# Nanobody substitutions against a Rhodanobacter TIGR03067 protein

The target is a TIGR03067 domain-containing protein from Rhodanobacter, or possibly one domain of it.

Target sequence: MPHTHDTFAADASARDLAALQGTWEQVDFEENGVANPPDIHGAPGAITVIRGQHFEVRTIEGGLLLEGSFEIDASATPKAITWTDSMGSDAGKPLPAIYTLDGDRFVFIASDEGMPRPQVFRTTQGQTMRSFVRK

Starting nanobody, numbered sequentially: QVQLQESGGGLVQAGGSLRLSCAASGSTVSNYLMTWYRQAPGKQREWVATMAPNGGTYYASSVEGRFTLSRDNAKNTVYLQMNSLKPEDTAVYYCNLDRFNKEYWGQGTQVTVSS

Structure prediction before any mutation:
Amino acid sequence: MPHTHDTFAADASARDLAALQGTWEQVDFEENGVANPPDIHGAPGAITVIRGQHFEVRTIEGGLLLEGSFEIDASATPKAITWTDSMGSDAGKPLPAIYTLDGDRFVFIASDEGMPRPQVFRTTQGQTMRSFVRK
Amino acid sequence: QVQLQESGGGLVQAGGSLRLSCAASGSTVSNYLMTWYRQAPGKQREWVATMAPNGGTYYASSVEGRFTLSRDNAKNTVYLQMNSLKPEDTAVYYCNLDRFNKEYWGQGTQVTVSS
């Protein structure tokens, strides 16, 4: 029964999923190989809330900006996260990304839908990287 | 390949009105947060207004009550109706489409409000 190696992979993802829970503030942004001033998903002070495998991006007044779900594979190298938006006509389309999670800092870099998952934390054309700190 | 084109800027006297347009090709605007930002010379880029994919709208306090967002999905275009314009509204206005993991910018359109 091959429970042991599946359990180790699941344990790593479960630990990262638990560490992702809570509220995050974006503090950095890079796109197409160029660092930009912070993009805060529109309204100033927008926050990202992660509960389970669900994310919401909201204004400080509580207005919903974006929401969706994600899946992670912390056994991948680099660690993989796949975002799925639940809003708009493109709802349900997976967006491939990689991430790092280190205490109170979370970073992901994503490609456009249908493109290969990123392999490094440096954007090229069509890629976006966002950095967050825990609130 | 997503491209955004702003239009509708220009010179207007204080108290006047302008309507900015942000037309997109290569993607569907209703799938994104659509945000107008503005930047005056020597200042940092300032958030103006955002429309969420679900149609919710949010405005900076400096423009609330004067500016109104709308969206025409058939034309794949978002509009910013700017009424009761003030000299302080003078800036280059940029449209931005944003999702959690990707975003796009237009090139900007100049708005100049004379006193």
């Amino acid at each position: 029964m091959p429970h042991t190696h599946d359990t180790f992979a699941a344990d790593a993802s479960a630990r990262d999923l638990a560490a992702l829970q809570g509220t995050w503030e974006q503090v950095d942004f890079e796109e197409n190989g160029v660092a930009n001033p912070p993009d805060i998903h529109g309204a100033p002070g927008a926050i990202t809330v992660i509960r389970g495998q669900h994310f919401e991006v909201r204004t400080i007044e509580g207005g919903l900006l974006l929401e969706g779900s994600f899946e992670i594979d912390a056994s991948a190298t680099p660690k993989a996260i796949t975002w799925t938006d639940s809003m708009g006509s493109d709802a349900g389309k997976p967006l491939p990304a990689i991430y790092t999670l280190d205490g109170d800092r979370f970073v992901f870099i994503a490609s456009d839908e249908g493109m290969p998952r990123p392999q490094v934390f440096r954007t090229t054309q069509g890629q976006t990287m966002r950095s967050f700190v825990r609130k | 390949q997503v491209q955004l084109q702003e239009s509708g800027g220009g010179l207007v006297q204080a108290g006047g009105s302008l309507r900015l347009s942000c037309a997109a090709s290569g993607s569907t605007v209703s799938n994104y947060l659509m945000t107008w930002y503005r930047q005056a010379p020597g200042k940092q880029r300032e958030w103006v207004a955002t429309m969420a994919p679900n149609g919710g709208t949010y405005y900076a306090s400096s423009v609330e009550g004067r500016f109104t967002l709308s969206r025409d999905n058939a034309k794949n275009t978002v509009y910013l109706q700017m009424n009761s314009l003030k000299p302080e509204d003078t800036a280059v206005y940029y449209c931005n489409l944003d999702r959690f993991n990707k975003e796009y910018w237009g090139q900007g359109t100049q708005v100049t409000v004379s006193s």

All structures and binding changes here come from computation, not from experiment.

## F100Q

F100Q, in CDR3, is predicted to boost binding. The binder's Phe100 lies against target Phe55, Val57, Trp83 and Phe108. Glutamine retains only Phe55 and Trp83, plus the backbone hydrogen bond to target Arg130. Binder Asp98 also no longer sits near the like-charged target Asp39, which may offset the lost packing. This candidate becomes the best design so far.

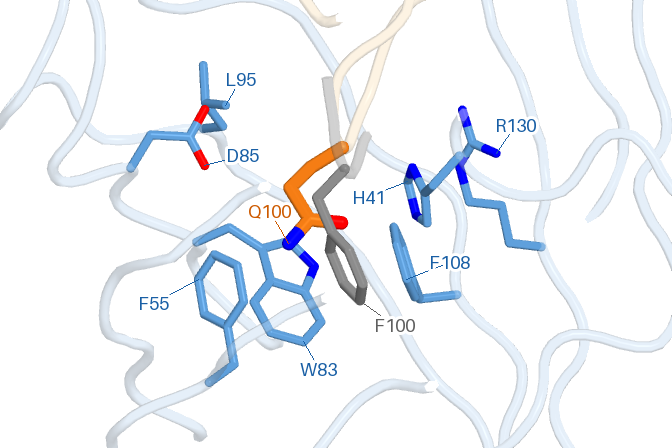
F100Q near target Phe55, Trp83 and Arg130, with the old side chain gray, the new one orange and target residues blue. These views use one predicted model apiece and draw its polar contacts as dashes; the text goes by what most predictions agree on, which may be fewer bonds.

## N31Y, L33Y and A52S

This trio is predicted to diminish binding sharply, and no reliable complex emerges. In CDR1, Asn31 hydrogen-bonds to target Ser89 and Asp90, while Leu33 meets target His41, Leu65 and Leu66. CDR2's Ala52 also touches Leu65. Two tyrosines may crowd this surface, and serine adds polarity beside a leucine.

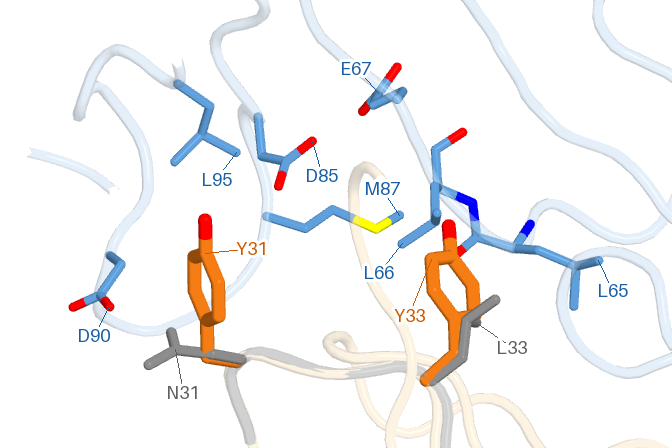
L33Y and N31Y superposed on the earlier pose, near target Leu65, Leu66 and Asp90.

## L33M, T50N and K102N

The candidate with these substitutions is predicted to be strongly deleterious, and its placement is uncertain. Methionine alters the shape facing the target leucines, while CDR2's Thr50 only grazes the target. Asparagine at 102 cannot keep lysine's salt bridge to target Asp112, though the cause is not isolated.

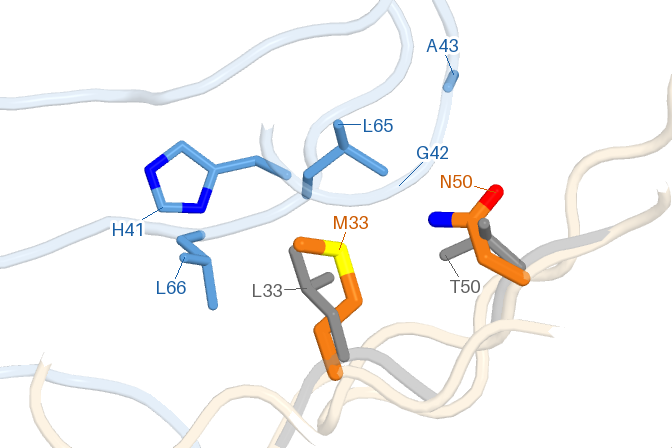
L33M and T50N overlaid on the earlier pose, beside target His41, Leu65 and Leu66.

## N31L

On its own, N31L is predicted to diminish binding greatly. Leucine touches target Gly88 and Asp90 but cannot reproduce asparagine's side-chain hydrogen bonds. Despite some new contacts elsewhere, CDR2 loses its packing between Asn54 and target Met87, and Lys102 loses its salt bridge. Asn31 appears to help position the whole binder.

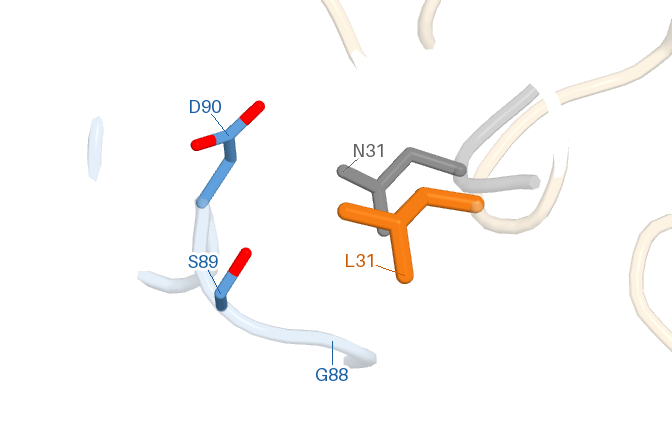
N31L at target Gly88, Ser89 and Asp90, with the old binder superposed on the new pose.

## S30N, N31D and R99F

Together these are predicted to be highly deleterious, leaving no dependable binding mode. Binder Ser30 has only a marginal contact, but Asn31 and Arg99 both engage target Asp90. Aspartate would put a negative charge beside that acid, while phenylalanine removes the salt bridge to it.

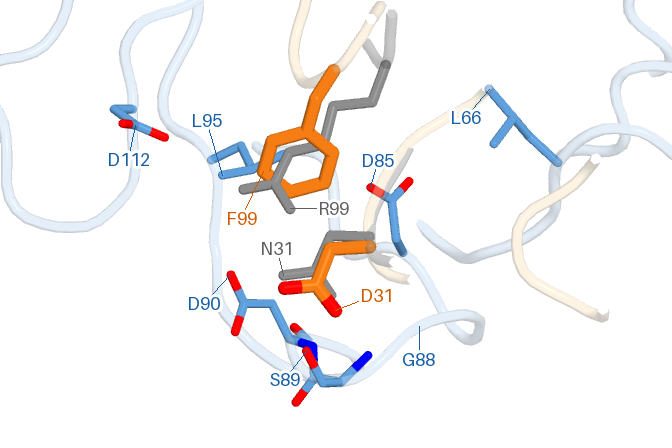
N31D and R99F overlaid on the earlier pose, near target Asp85, Ser89 and Asp90.

## D98Y, R99F, Q100N and K102R

Rewriting CDR3 this way is predicted to diminish binding severely, with no trustworthy placement. The changes remove two salt bridges, from binder Asp98 to target Arg130 and from binder Arg99 to target Asp90. Aromatics in their place may fit poorly; the other two substitutions are conservative.

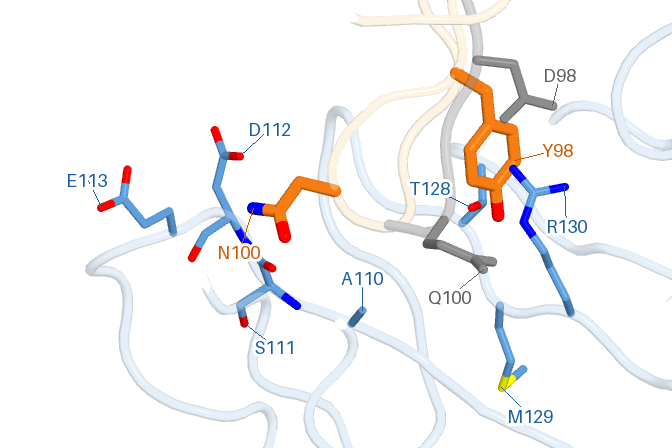
Q100N and D98Y superposed on the earlier pose, near target Asp112, Thr128 and Arg130.

## Q100G, N101R and E103S

A strongly deleterious effect is predicted for this CDR3 set. Arg101 leaves asparagine's site at target Ala110 and Ser111, reaches the aromatics that Gln100 touched, and pairs with target Asp85. Ser103 hydrogen-bonds to target Glu31. However, the binder shifts and its Asn31 loses hydrogen bonds to target Ser89 and Asp90, which may outweigh those gains.

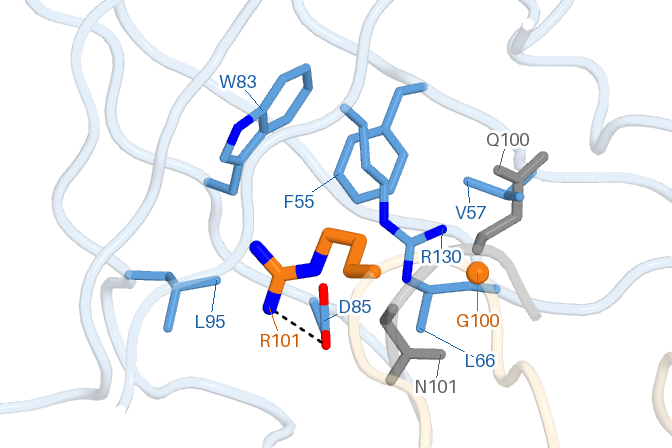
N101R and Q100G near target Phe55, Trp83 and Asp85, with the old binder aligned to the new pose.

## S30N, A52V, R99Q and E103D

This candidate is predicted to diminish binding substantially. The nanobody docks differently, with Asp103 pairing with target Arg15 and neither Asn30 nor Gln99 holding a stable contact. Losing the charge at 99, or enlarging Ala52 against target Leu65, could disfavor the original arrangement.

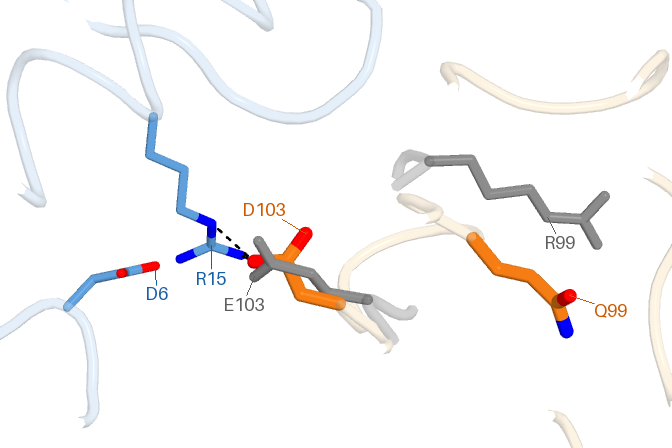
E103D and R99Q with target Asp6 and Arg15, the old binder superposed on the new pose.

## L33W, P53G, N54Q and Q100T

The combination is predicted to be very deleterious, and the complex cannot be modelled reliably. Binder Leu33, Pro53 and Asn54 together cover target Leu65, Leu66 and Met87. Tryptophan adds bulk there and glycine removes a rigid ring, while threonine shortens the reach toward target Trp83.

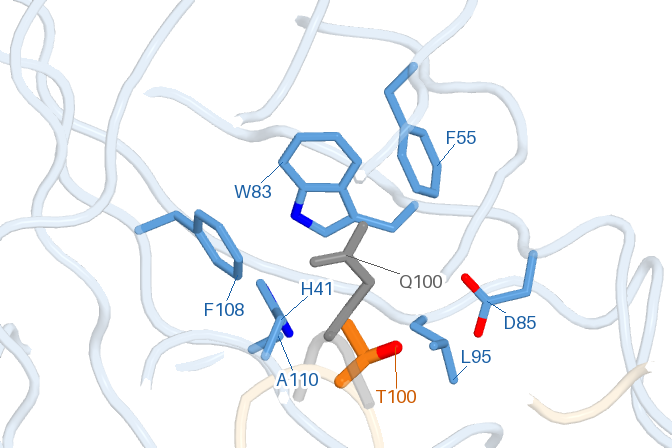
Q100T overlaid on the earlier pose, near target Phe55, Trp83 and Phe108.

## P53I, N54V, D98Q and N101Y

These four are predicted to diminish binding heavily, without a convincing docked structure. Branched side chains replace the CDR2 residues touching target Met87, position 98 loses its salt bridge, and tyrosine replaces an asparagine bonded to the target's Ser111 backbone. Their separate effects are unknown.

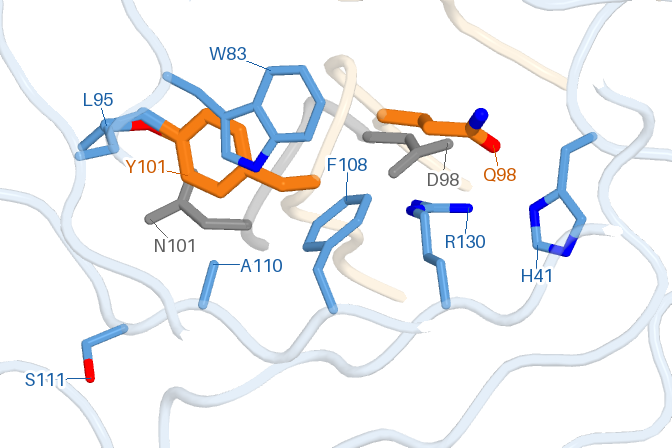
N101Y and D98Q near target Ala110, Ser111 and Arg130.

## T28K, P53F, D98H and R99Q

Here the substitutions are predicted to be severely deleterious, and the binder's position is unresolved. CDR1's Thr28 merely brushes target Ser89. Likelier causes are a bulky phenylalanine against target Leu66 and Met87, or the loss of salt bridges at both 98 and 99.

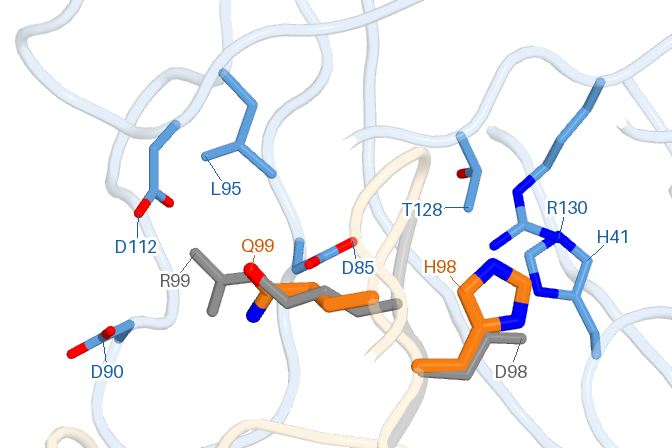
R99Q and D98H superposed on the earlier pose, near target Asp90 and Arg130.

## N31Q

Even the conservative N31Q is predicted to diminish binding drastically, with no credible complex. Glutamine keeps the amide but adds one carbon. Taken with the leucine result, this suggests that the target's Ser89–Asp90 loop needs both asparagine's polarity and its length.

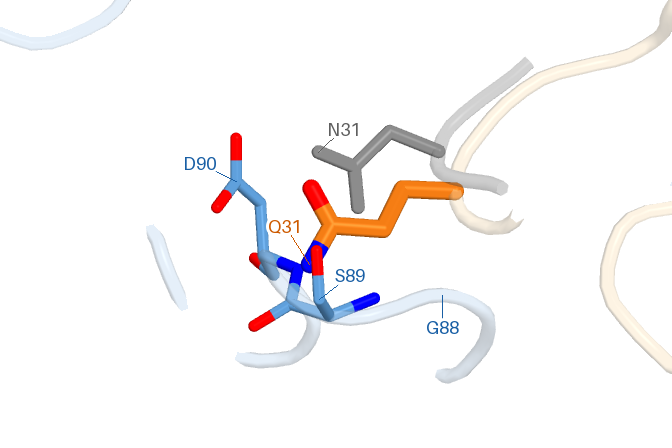
N31Q overlaid on the earlier pose, beside target Gly88, Ser89 and Asp90.

## Y58H, R99K and E103I

This set is predicted to be beneficial. In CDR2, His58 preserves tyrosine's contacts, including the hydrogen bond to the target's Leu64 backbone. Lys99 stays positive but pairs with target Asp85 instead of Asp90. Ile103 removes a negative charge beside target Glu31 and nestles against target Phe29, Glu31 and Thr128. Binder Gln100 also gains a backbone hydrogen bond to Thr128.

Relief of charge repulsion is a plausible contributor, although no substitution is tested alone. All three join F100Q in the best design so far.

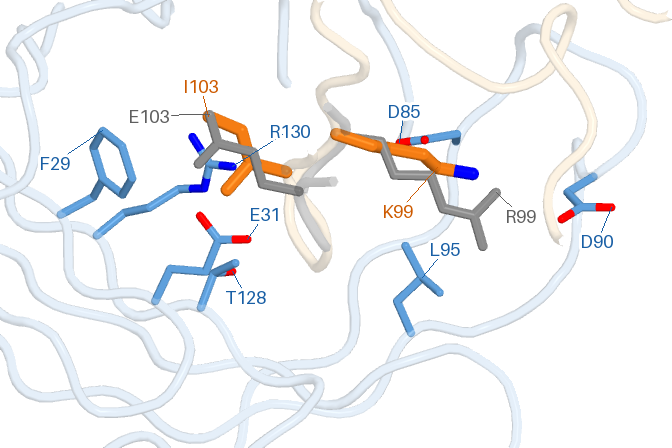
R99K and E103I near target Phe29, Glu31, Asp85 and Thr128.

## P53G, K99R and Q100M

These changes are predicted to diminish binding. Arg99 keeps the salt bridge to target Asp85, but Gly53 gives up proline's packing against target Leu66 and Met87. Met100 adds contact with target Phe55 while losing hydrogen bonds to target Asp85 and Thr128. Either loss could explain the decline.

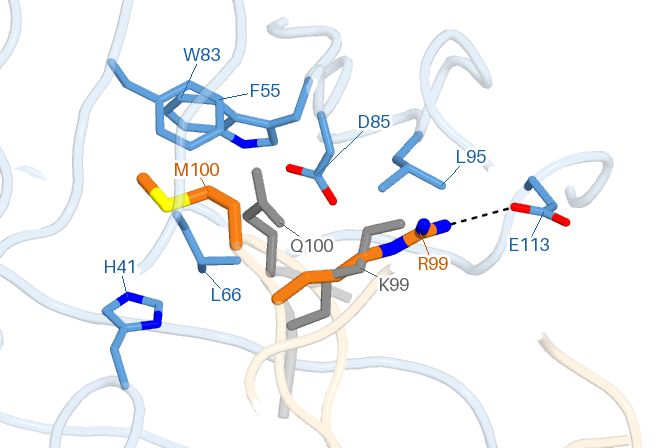
Q100M and K99R near target Phe55, Trp83 and Asp85.

## D98K, Q100G, N101H and K102R

This CDR3 candidate is predicted to boost binding. Lys98 trades the salt bridge with target Arg130 for contact with target Leu66. Gly100 abandons the aromatic patch, and its backbone bonds to target Asp90. His101 keeps asparagine's packing and adds hydrogen bonds to target Asp112, Gly126, Thr128 and Arg130, the last through its backbone. Arg102 retains the Asp112 salt bridge and touches Gly126.

Binder Asn31 releases Asp90 and forms a backbone-to-backbone bond with target Ser89. Glycine's flexibility may let histidine settle into its network, but neither is isolated. All four are carried forward.

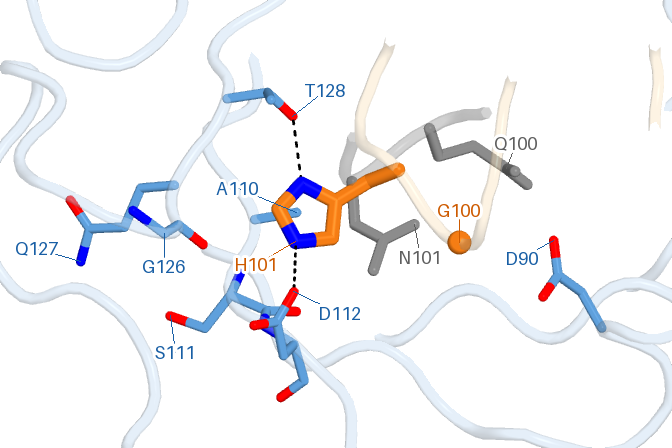
N101H and Q100G near target Asp90, Asp112, Gly126 and Thr128.

## R102Y

R102Y alone is predicted to be strongly deleterious, and no reliable docking remains. Tyrosine cannot replace the salt bridge to target Asp112. Since lysine and arginine both make that bridge, positive charge seems important here, so Arg102 stays.

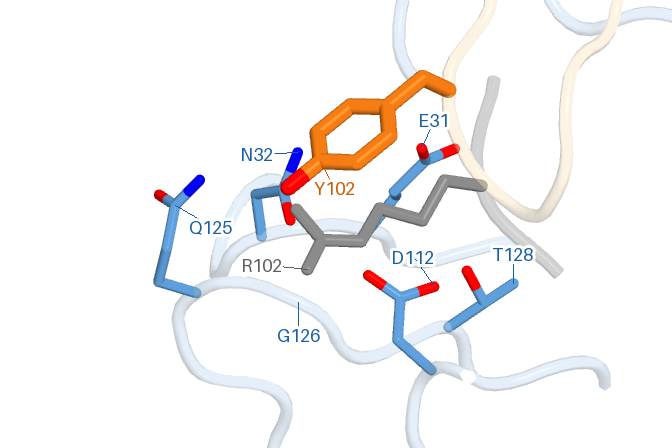
R102Y near target Asp112, Gly126 and Thr128.

## What the predictions favor

The best design overall carries Y58H, D98K, R99K, F100G, N101H, K102R and E103I. Its modelled interface is confident, and it is predicted to bind far better than the start.

Final sequence: QVQLQESGGGLVQAGGSLRLSCAASGSTVSNYLMTWYRQAPGKQREWVATMAPNGGTHYASSVEGRFTLSRDNAKNTVYLQMNSLKPEDTAVYYCNLKKGHRIYWGQGTQVTVSS

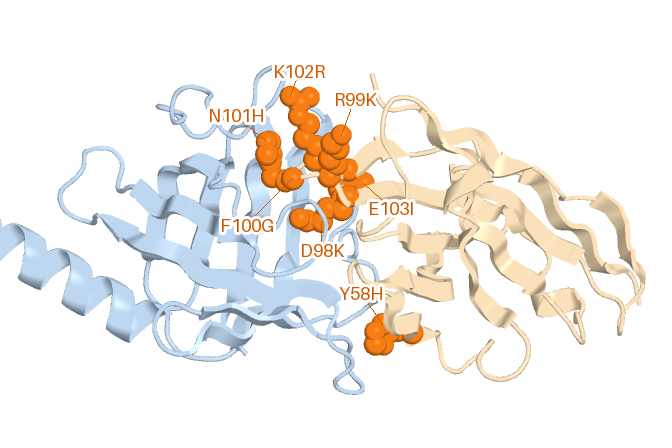
The final complex, with the target pale blue, the binder pale orange and side chains that differ from the start as orange spheres.

The clearest preferences, from single substitutions, are asparagine at binder position 31 and a positive side chain at 102, facing target Asp112. In CDR3, the predictions also favor, as a group, lysines at 98 and 99, glycine at 100, hydrogen-bonding histidine at 101 and nonpolar isoleucine at 103, against target Phe29. Filling the target's aromatic patch from position 100 appears unnecessary.

Binder Leu33, Ala52, Pro53 and Asn54 provide compact side chains against target Leu65, Leu66 and Met87, while tyrosine or histidine at 58 reaches the Leu64 backbone. Framework Tyr37, Trp47 and Trp105 meet the target's Ile40–Pro44 loop.

The predictions argue against replacing Asn31 or neutralizing position 102. More tentatively, since the evidence comes from combined substitutions, they disfavor added bulk at 33, 52 or 53, removal of Pro53, an uncharged residue at 99 and an acid at 103.